# Refining a minibinder against a Burkholderiaceae universal stress protein

Target sequence: MYRNILVALDGSESSQRALEEVLRIGASPDTRVRLVHVLEASALASYPVNYRSQVRDAARRVLDAAQERLRAAGIECESELDETRTPDDTIADALQRCAQRMDADLVVMGTRGRGGLPRLVLGSVAEAFLRHSTCAVLLMRAASQRGAPA

Starting minibinder, 91 residues: MSESEEEKKIRELHKKLAKKFREKYKVPEFSENGDAILVVNIEDFVLAMSRSSEDEEDPEKNYSFAIGKRENGKLREPTLEELKEALKLLD

The two are predicted to dock like this:
């Protein structure tokens, strides 16, 4: 049984499947769930300064909607909007820090990679995260992406 | 074409690893909504399992399992001795 579950959301269909899998797993009273979305600071900086708060607000709303879905199903959870720190800092690095802070024993994320076992073809964020992960990682791929090119 | 003694041992270790992985980790249920793959790093080993069916009575037929060894940022097939090592690490 997993006790500390981190769910990485980016608003994509595969990340919505990640959220649905948490709903299917359910949460025991002993399970803590945290939702996280990571904004790349470099991508945020590409917007006009007066638009950046709107980008952050939109990201917050994605997290809030996901949190409401879990709470409506009786799953208590927290949410976090995070940002990368430097040009060398990646989304995977930020996710590792989030997982470490909550002592995650499961990280759930969507992937746009294709192929199945035994050939693991992963999206760039998932592959980068797995390279240094010390906990179990659950990768979700939406049915519309089954068999699709990466 | 005959299978070597080493290839036979590798296949048997692979089956044992899949069984131990399935017993140690909660693999997600089968879903028509998409694929779910559970991946675990143990040292330089990468182990992955998905549930491919719910209808078979033989548990080995309901799961797909793969194991790789990460070396210089790439995955390769483990050797016989590495599979023995991985099995011990799952204990």

The site on this universal stress protein centred on the strand from Val137 to Met140, which paired with the binder's first strand through backbone hydrogen bonds. Around it, the target presented a hydrophobic loop (Leu117, Pro118, Leu120, Leu122) and charged residues such as Arg131 and Arg141. All structures and changes in binding were predictions, not measurements. Each variant was built on the parent sequence, the best design up to that point.

## The paired strand and its flanks

The first variant had glutamate in place of Asp35, which formed salt bridges with target Arg141 and Arg146, and phenylalanine in place of Gly68, which made no lasting contact. The modelled interface improved, and both replacements were kept. Glu35 held on to target Arg141 but not Arg146, while Phe68 lay against target Leu120. Covering that leucine plausibly helped, though neither replacement was tested alone.

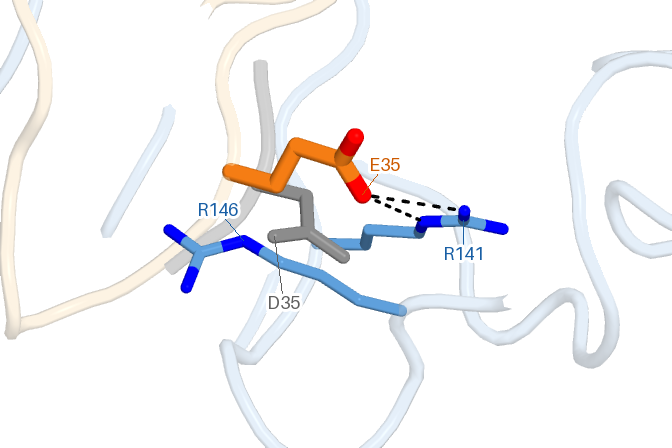
Glutamate (orange) in place of Asp35 (gray), with target Arg141 and Arg146 in blue. Here and below, any dashes link polar atoms that lie close in one sampled model; some don't hold up in repeat predictions, and the text doesn't count them.

Next came histidine in place of the binder's Met1, which had no stable partner, and glycine in place of Asn33, whose backbone hydrogen-bonded to target Arg17. Computed binding hardly moved, so the parent sequence stayed. His1 found no partner either, and Gly33 only grazed target Ala143 and Ser144, suggesting that the lost bond mattered little.

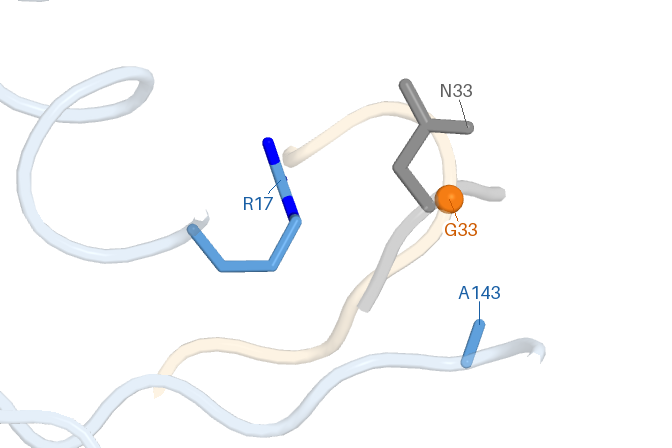
Glycine in place of Asn33, with target Arg17 and Ala143.

Aspartate in place of Ile37, which rested on target Leu117 and Arg141, was combined with tyrosine in place of Ala48, which brushed Leu117. The modelled interaction got weaker, and the pair was dropped. Asp37 kept the strand pairing and formed a salt bridge with target Arg141, while Tyr48 met target Gly116, Leu117 and Leu120. These gains may not have repaid the cost of putting a charge beside a hydrophobic patch.

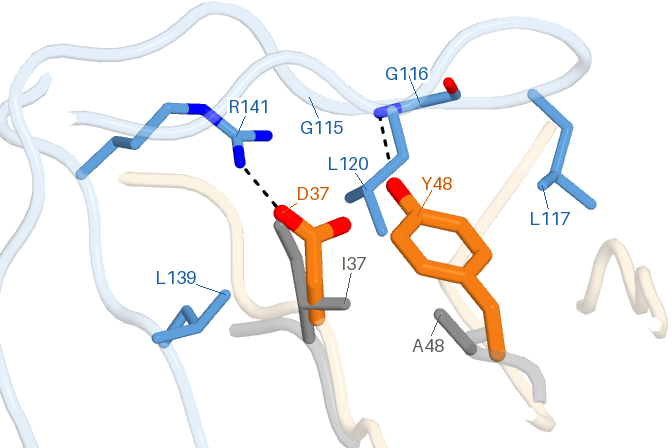
Aspartate in place of Ile37 and tyrosine in place of Ala48, with target Gly116, Leu117, Leu120, Leu139 and Arg141.

Another variant carried methionine in place of Glu35, the salt-bridge partner of target Arg141, and valine in place of Arg70, which hydrogen-bonded to the target backbone at Leu130, Arg131 and Ser133. Computed binding went down, and neither was retained. Met35 kept only its backbone bond, and the short Val70 made no lasting contact. Either loss could have been responsible.

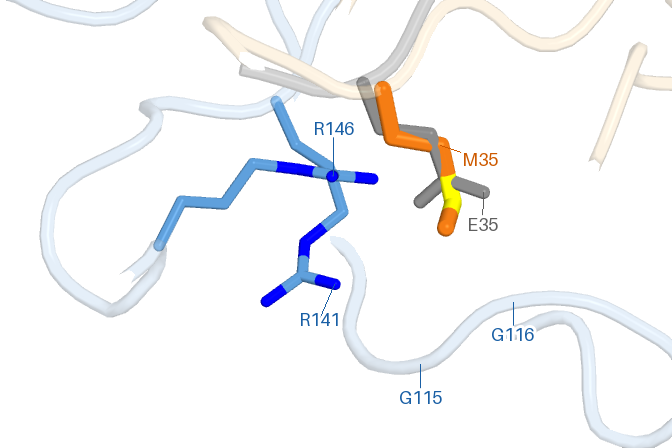
Methionine in place of Glu35, with target Arg141 and Arg146.

## The binder's long loop and the target helices

Glutamate went in place of Pro28, which sat against target Leu138, and leucine in place of Phe30, which skimmed target Arg146. The modelled interaction was about as strong as before, leaving the parent sequence unchanged. Leu30 took over the Leu138 contact, and the loop gained hydrogen bonds to target Glu21 and Arg24, but binder Glu35 lost its salt bridge. The exchanges apparently cancelled out.

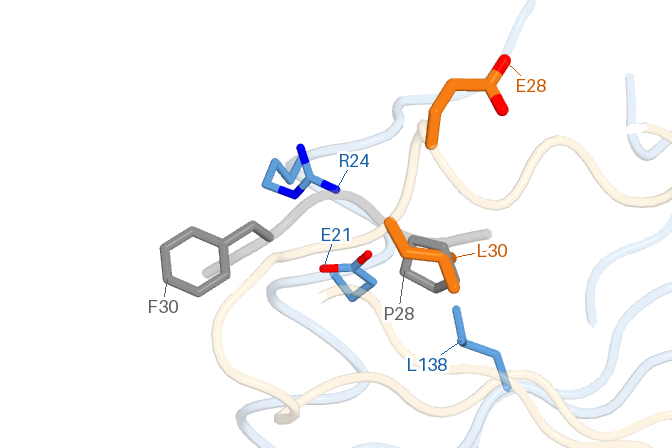
Leucine in place of Phe30 and glutamate in place of Pro28, with the old binder overlaid on the new pose beside target Glu21, Arg24 and Leu138.

Proline in place of Ser31, whose backbone bonded to target Arg146, came with phenylalanine in place of Arg70, still bonded to the target backbone around Arg131. Computed binding went up, and this became the parent sequence. Pro31 leaned on target Arg24, Phe70 lay along target Glu127 and Arg131, and binder Lys26 engaged target Tyr2. Proline may have steadied the loop, and the aromatic ring probably covered the nonpolar stems of charged side chains that valine had not reached.

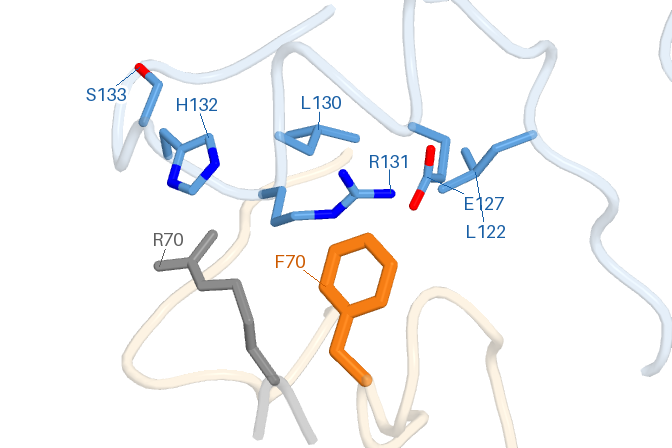
Phenylalanine in place of Arg70, with target Glu127, Leu130, Arg131 and Ser133.

## The binder's sheet near target Leu138 and Leu117

Tyrosine was put in place of Leu38, which pressed on target Leu138, and glutamate in place of Ser64, at the fringe of target Leu117. The modelled interface deteriorated, and the variant was set aside. Glu64 reached Leu117, while Tyr38 touched target Ala136 and Leu138 and hydrogen-bonded to target Tyr2. Binder Lys26 lost its packing against Tyr2, so the larger ring may have disturbed this corner.

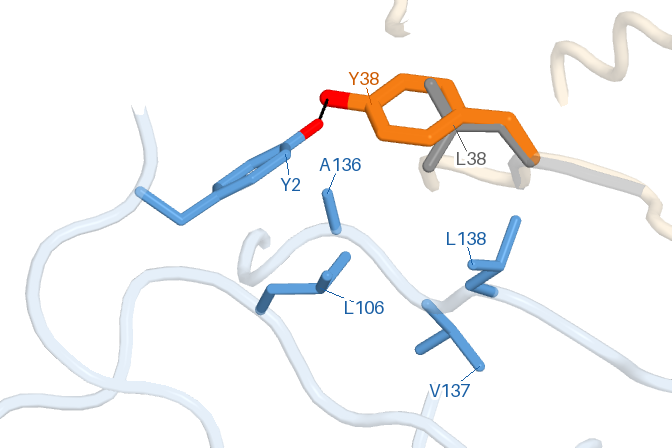
Tyrosine in place of Leu38, with target Tyr2, Ala136 and Leu138.

Glutamate in place of Ser64 was then paired with alanine in place of Ser50; both serines had only light contact with target Leu117. Computed binding held level, and the parent sequence stood. Glu64 again rested on Leu117, which Ala50 merely grazed. Glutamate thus seemed tolerated, pointing to Tyr38 as the earlier liability.

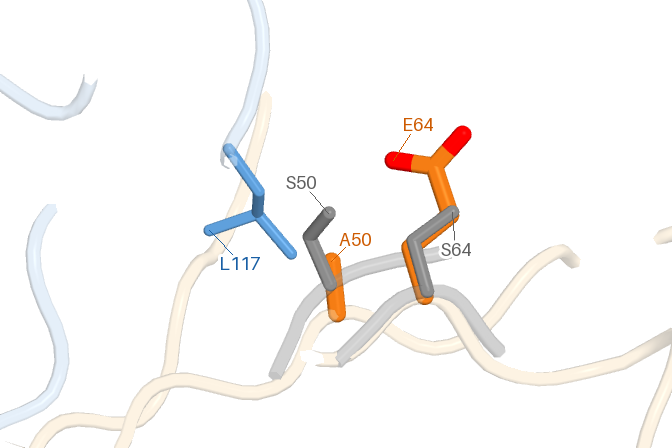
Alanine in place of Ser50 and glutamate in place of Ser64, with target Leu117.

A further variant combined tyrosine in place of Leu38, serine in place of Met49 and glutamine in place of Asp91. The leucine lay on target Leu138, the methionine brushed target Leu117, and the aspartate had no regular partner. It was expected to be a weaker binder and was discarded. Tyr38 repeated its earlier contacts, while little changed at the other two positions. This added to the suspicion that tyrosine fitted less well than leucine, despite its hydrogen bond.

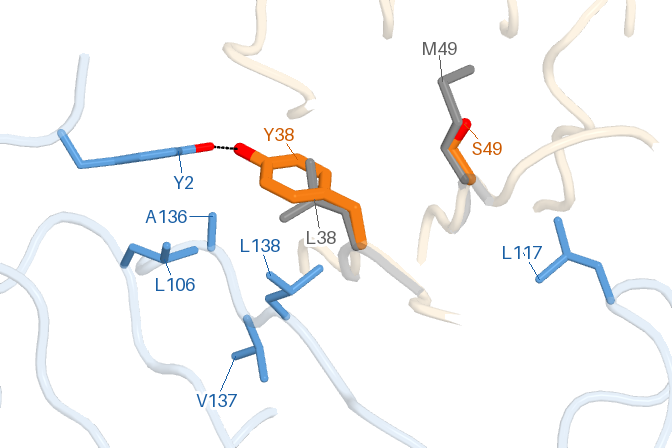
Tyrosine in place of Leu38 and serine in place of Met49, with target Tyr2, Leu117, Ala136 and Leu138.

## The rim and the hydrophobic loop

Methionine in place of Lys26, which held target Met1 and Tyr2 through packing and hydrogen bonds, accompanied isoleucine in place of Phe68, which covered target Pro118 and Leu120. The modelled interaction got much weaker, and both were rejected. The new residues scarcely reached the target, and binder Leu75 came away from target Leu120 and Leu122. Two separate patches seemed to have loosened at once.

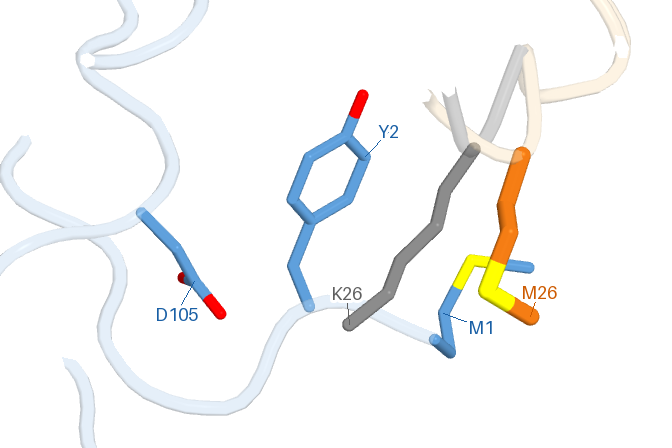
Methionine in place of Lys26, with target Met1, Tyr2 and Asp105.

Histidine in place of the binder's Met1 and glycine in place of Asn33 returned, now with phenylalanine in place of Leu47. Of the old residues, only Asn33 had even a faint contact, with target Ala143. The modelled interface improved, and all three entered the parent sequence. None made a lasting target contact, so the contacts did not explain the gain. The first two had been neutral together, which hinted at an indirect effect of Phe47, though that comparison involved an older parent sequence.

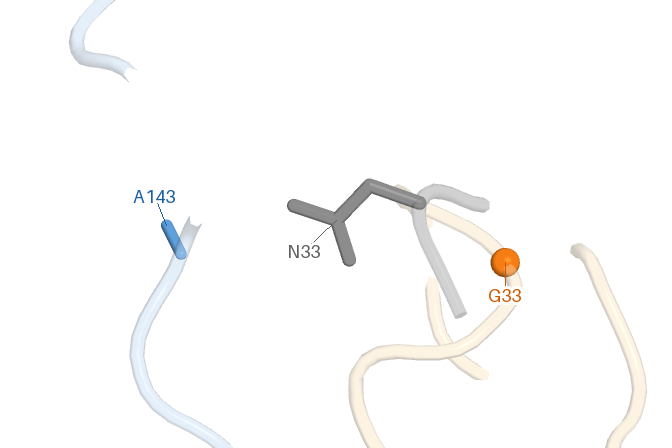
Glycine in place of Asn33, with target Ala143.

Leucine was tried in place of Val40, which sat on target Ala136, along with phenylalanine in place of Ser50, which skimmed target Leu117. Computed binding went down sharply, and neither was adopted. Leu40 still met Ala136 and Phe50 settled against Leu117, but binder Leu75 lost target Leu120. The added bulk may have shifted how the sheet sat on the target.

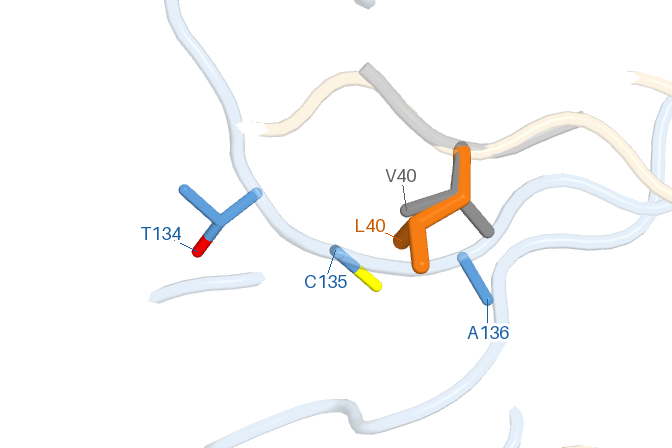
Leucine in place of Val40, with target Thr134, Cys135 and Ala136.

The next variant had glutamate in place of Lys15, leucine in place of Phe30 and isoleucine in place of Lys69. Neither lysine had a stable target partner, whereas Phe30 by now lay against target Glu21 and Met140. The combination was expected to hurt and was not kept. Leu30 touched target Ala18 and Met140, but binder Ala36, Asn41 and Leu75 each lost an interaction. Since leucine had appeared here in a neutral variant, the removal of two positive charges may also have mattered.

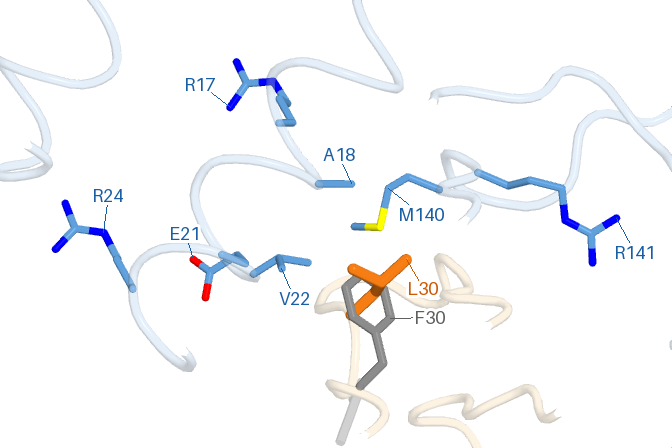
Leucine in place of Phe30, with target Ala18, Glu21 and Met140.

Valine in place of Ala66, which touched target Leu117, was joined by phenylalanine in place of Leu75, which spanned target Leu120 and Leu122. The modelled interface deteriorated greatly, so the parent sequence remained. Val66 added target Pro118, but Phe75 kept only Leu122. Binder Phe68 also lost Leu120, and binder Ile37 lost Leu117. The larger side chains probably crowded a closely fitted patch.

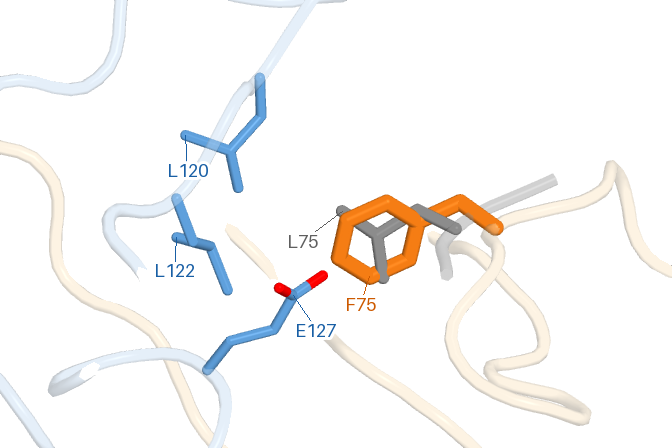
Phenylalanine in place of Leu75, with target Leu120, Leu122 and Glu127.

Glycine in place of Lys26, glycine in place of Phe68 and arginine in place of Phe70 were tested together. On the target, Lys26 had engaged Tyr2, Phe68 had covered Pro118 and Leu120, and Phe70 had met Glu127, Leu130 and Arg131. The variant was expected to be a far weaker binder and was dropped. Neither glycine held a contact, and Arg70 sat near the like charge of target Arg131. Lost packing and repulsion were both plausible causes.

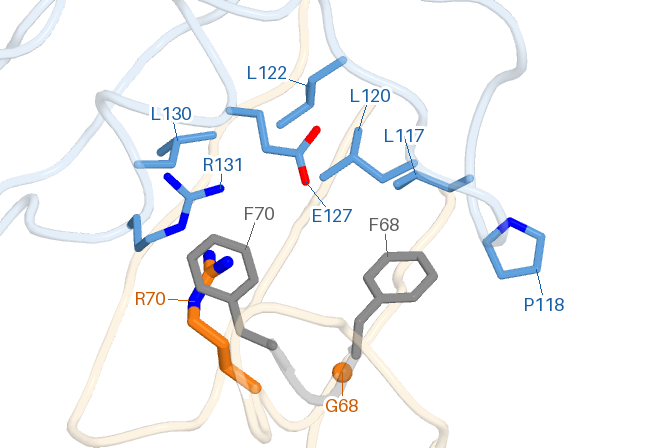
Arginine in place of Phe70 and glycine in place of Phe68, with target Pro118, Leu120, Glu127, Leu130 and Arg131.

## The whole interface

The best design overall was: HSESEEEKKIRELHKKLAKKFREKYKVPEFPEGGEAILVVNIEDFVFAMSRSSEDEEDPEKNYSFAIFKFENGKLREPTLEELKEALKLLD

It carried His1, Pro31, Gly33, Glu35, Phe47, Phe68 and Phe70 as replacements. Its interface was modelled with confidence, and it was expected to be a much stronger binder than the starting design.

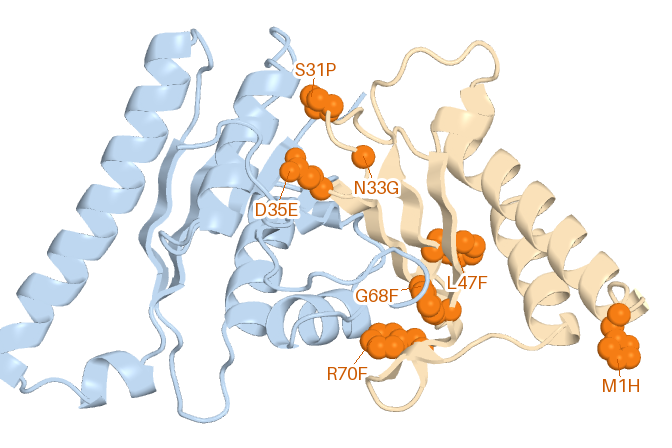
The final complex, with the target in pale blue, the binder in pale orange and side chains that differ from the start as orange spheres.

The predictions favored a binder strand paired with target Val137 and Leu139, bearing moderately sized aliphatic side chains at Ile37, Leu38, Val39 and Val40. Beside it, they favored aromatic rings at binder position 68, over target Pro118 and Leu120, and position 70, along target Glu127 and Arg131, with a small Ala66 and an aliphatic Leu75 fitting the hydrophobic loop. At the rim, the preferred binder kept Lys26 against target Tyr2, Phe30 on target Met140, Pro31 on target Arg24, and an acidic residue at position 35 near target Arg17 and Arg141.

The predictions disfavored variants with a charge at binder position 37, tyrosine at 38, extra bulk at 40 and 50 or at 66 and 75, or loss of the rings at 68 and 70. Because replacements came in groups, these preferences remained inferences. Overall, the models favored preserving close nonpolar packing over adding new contacts at its expense.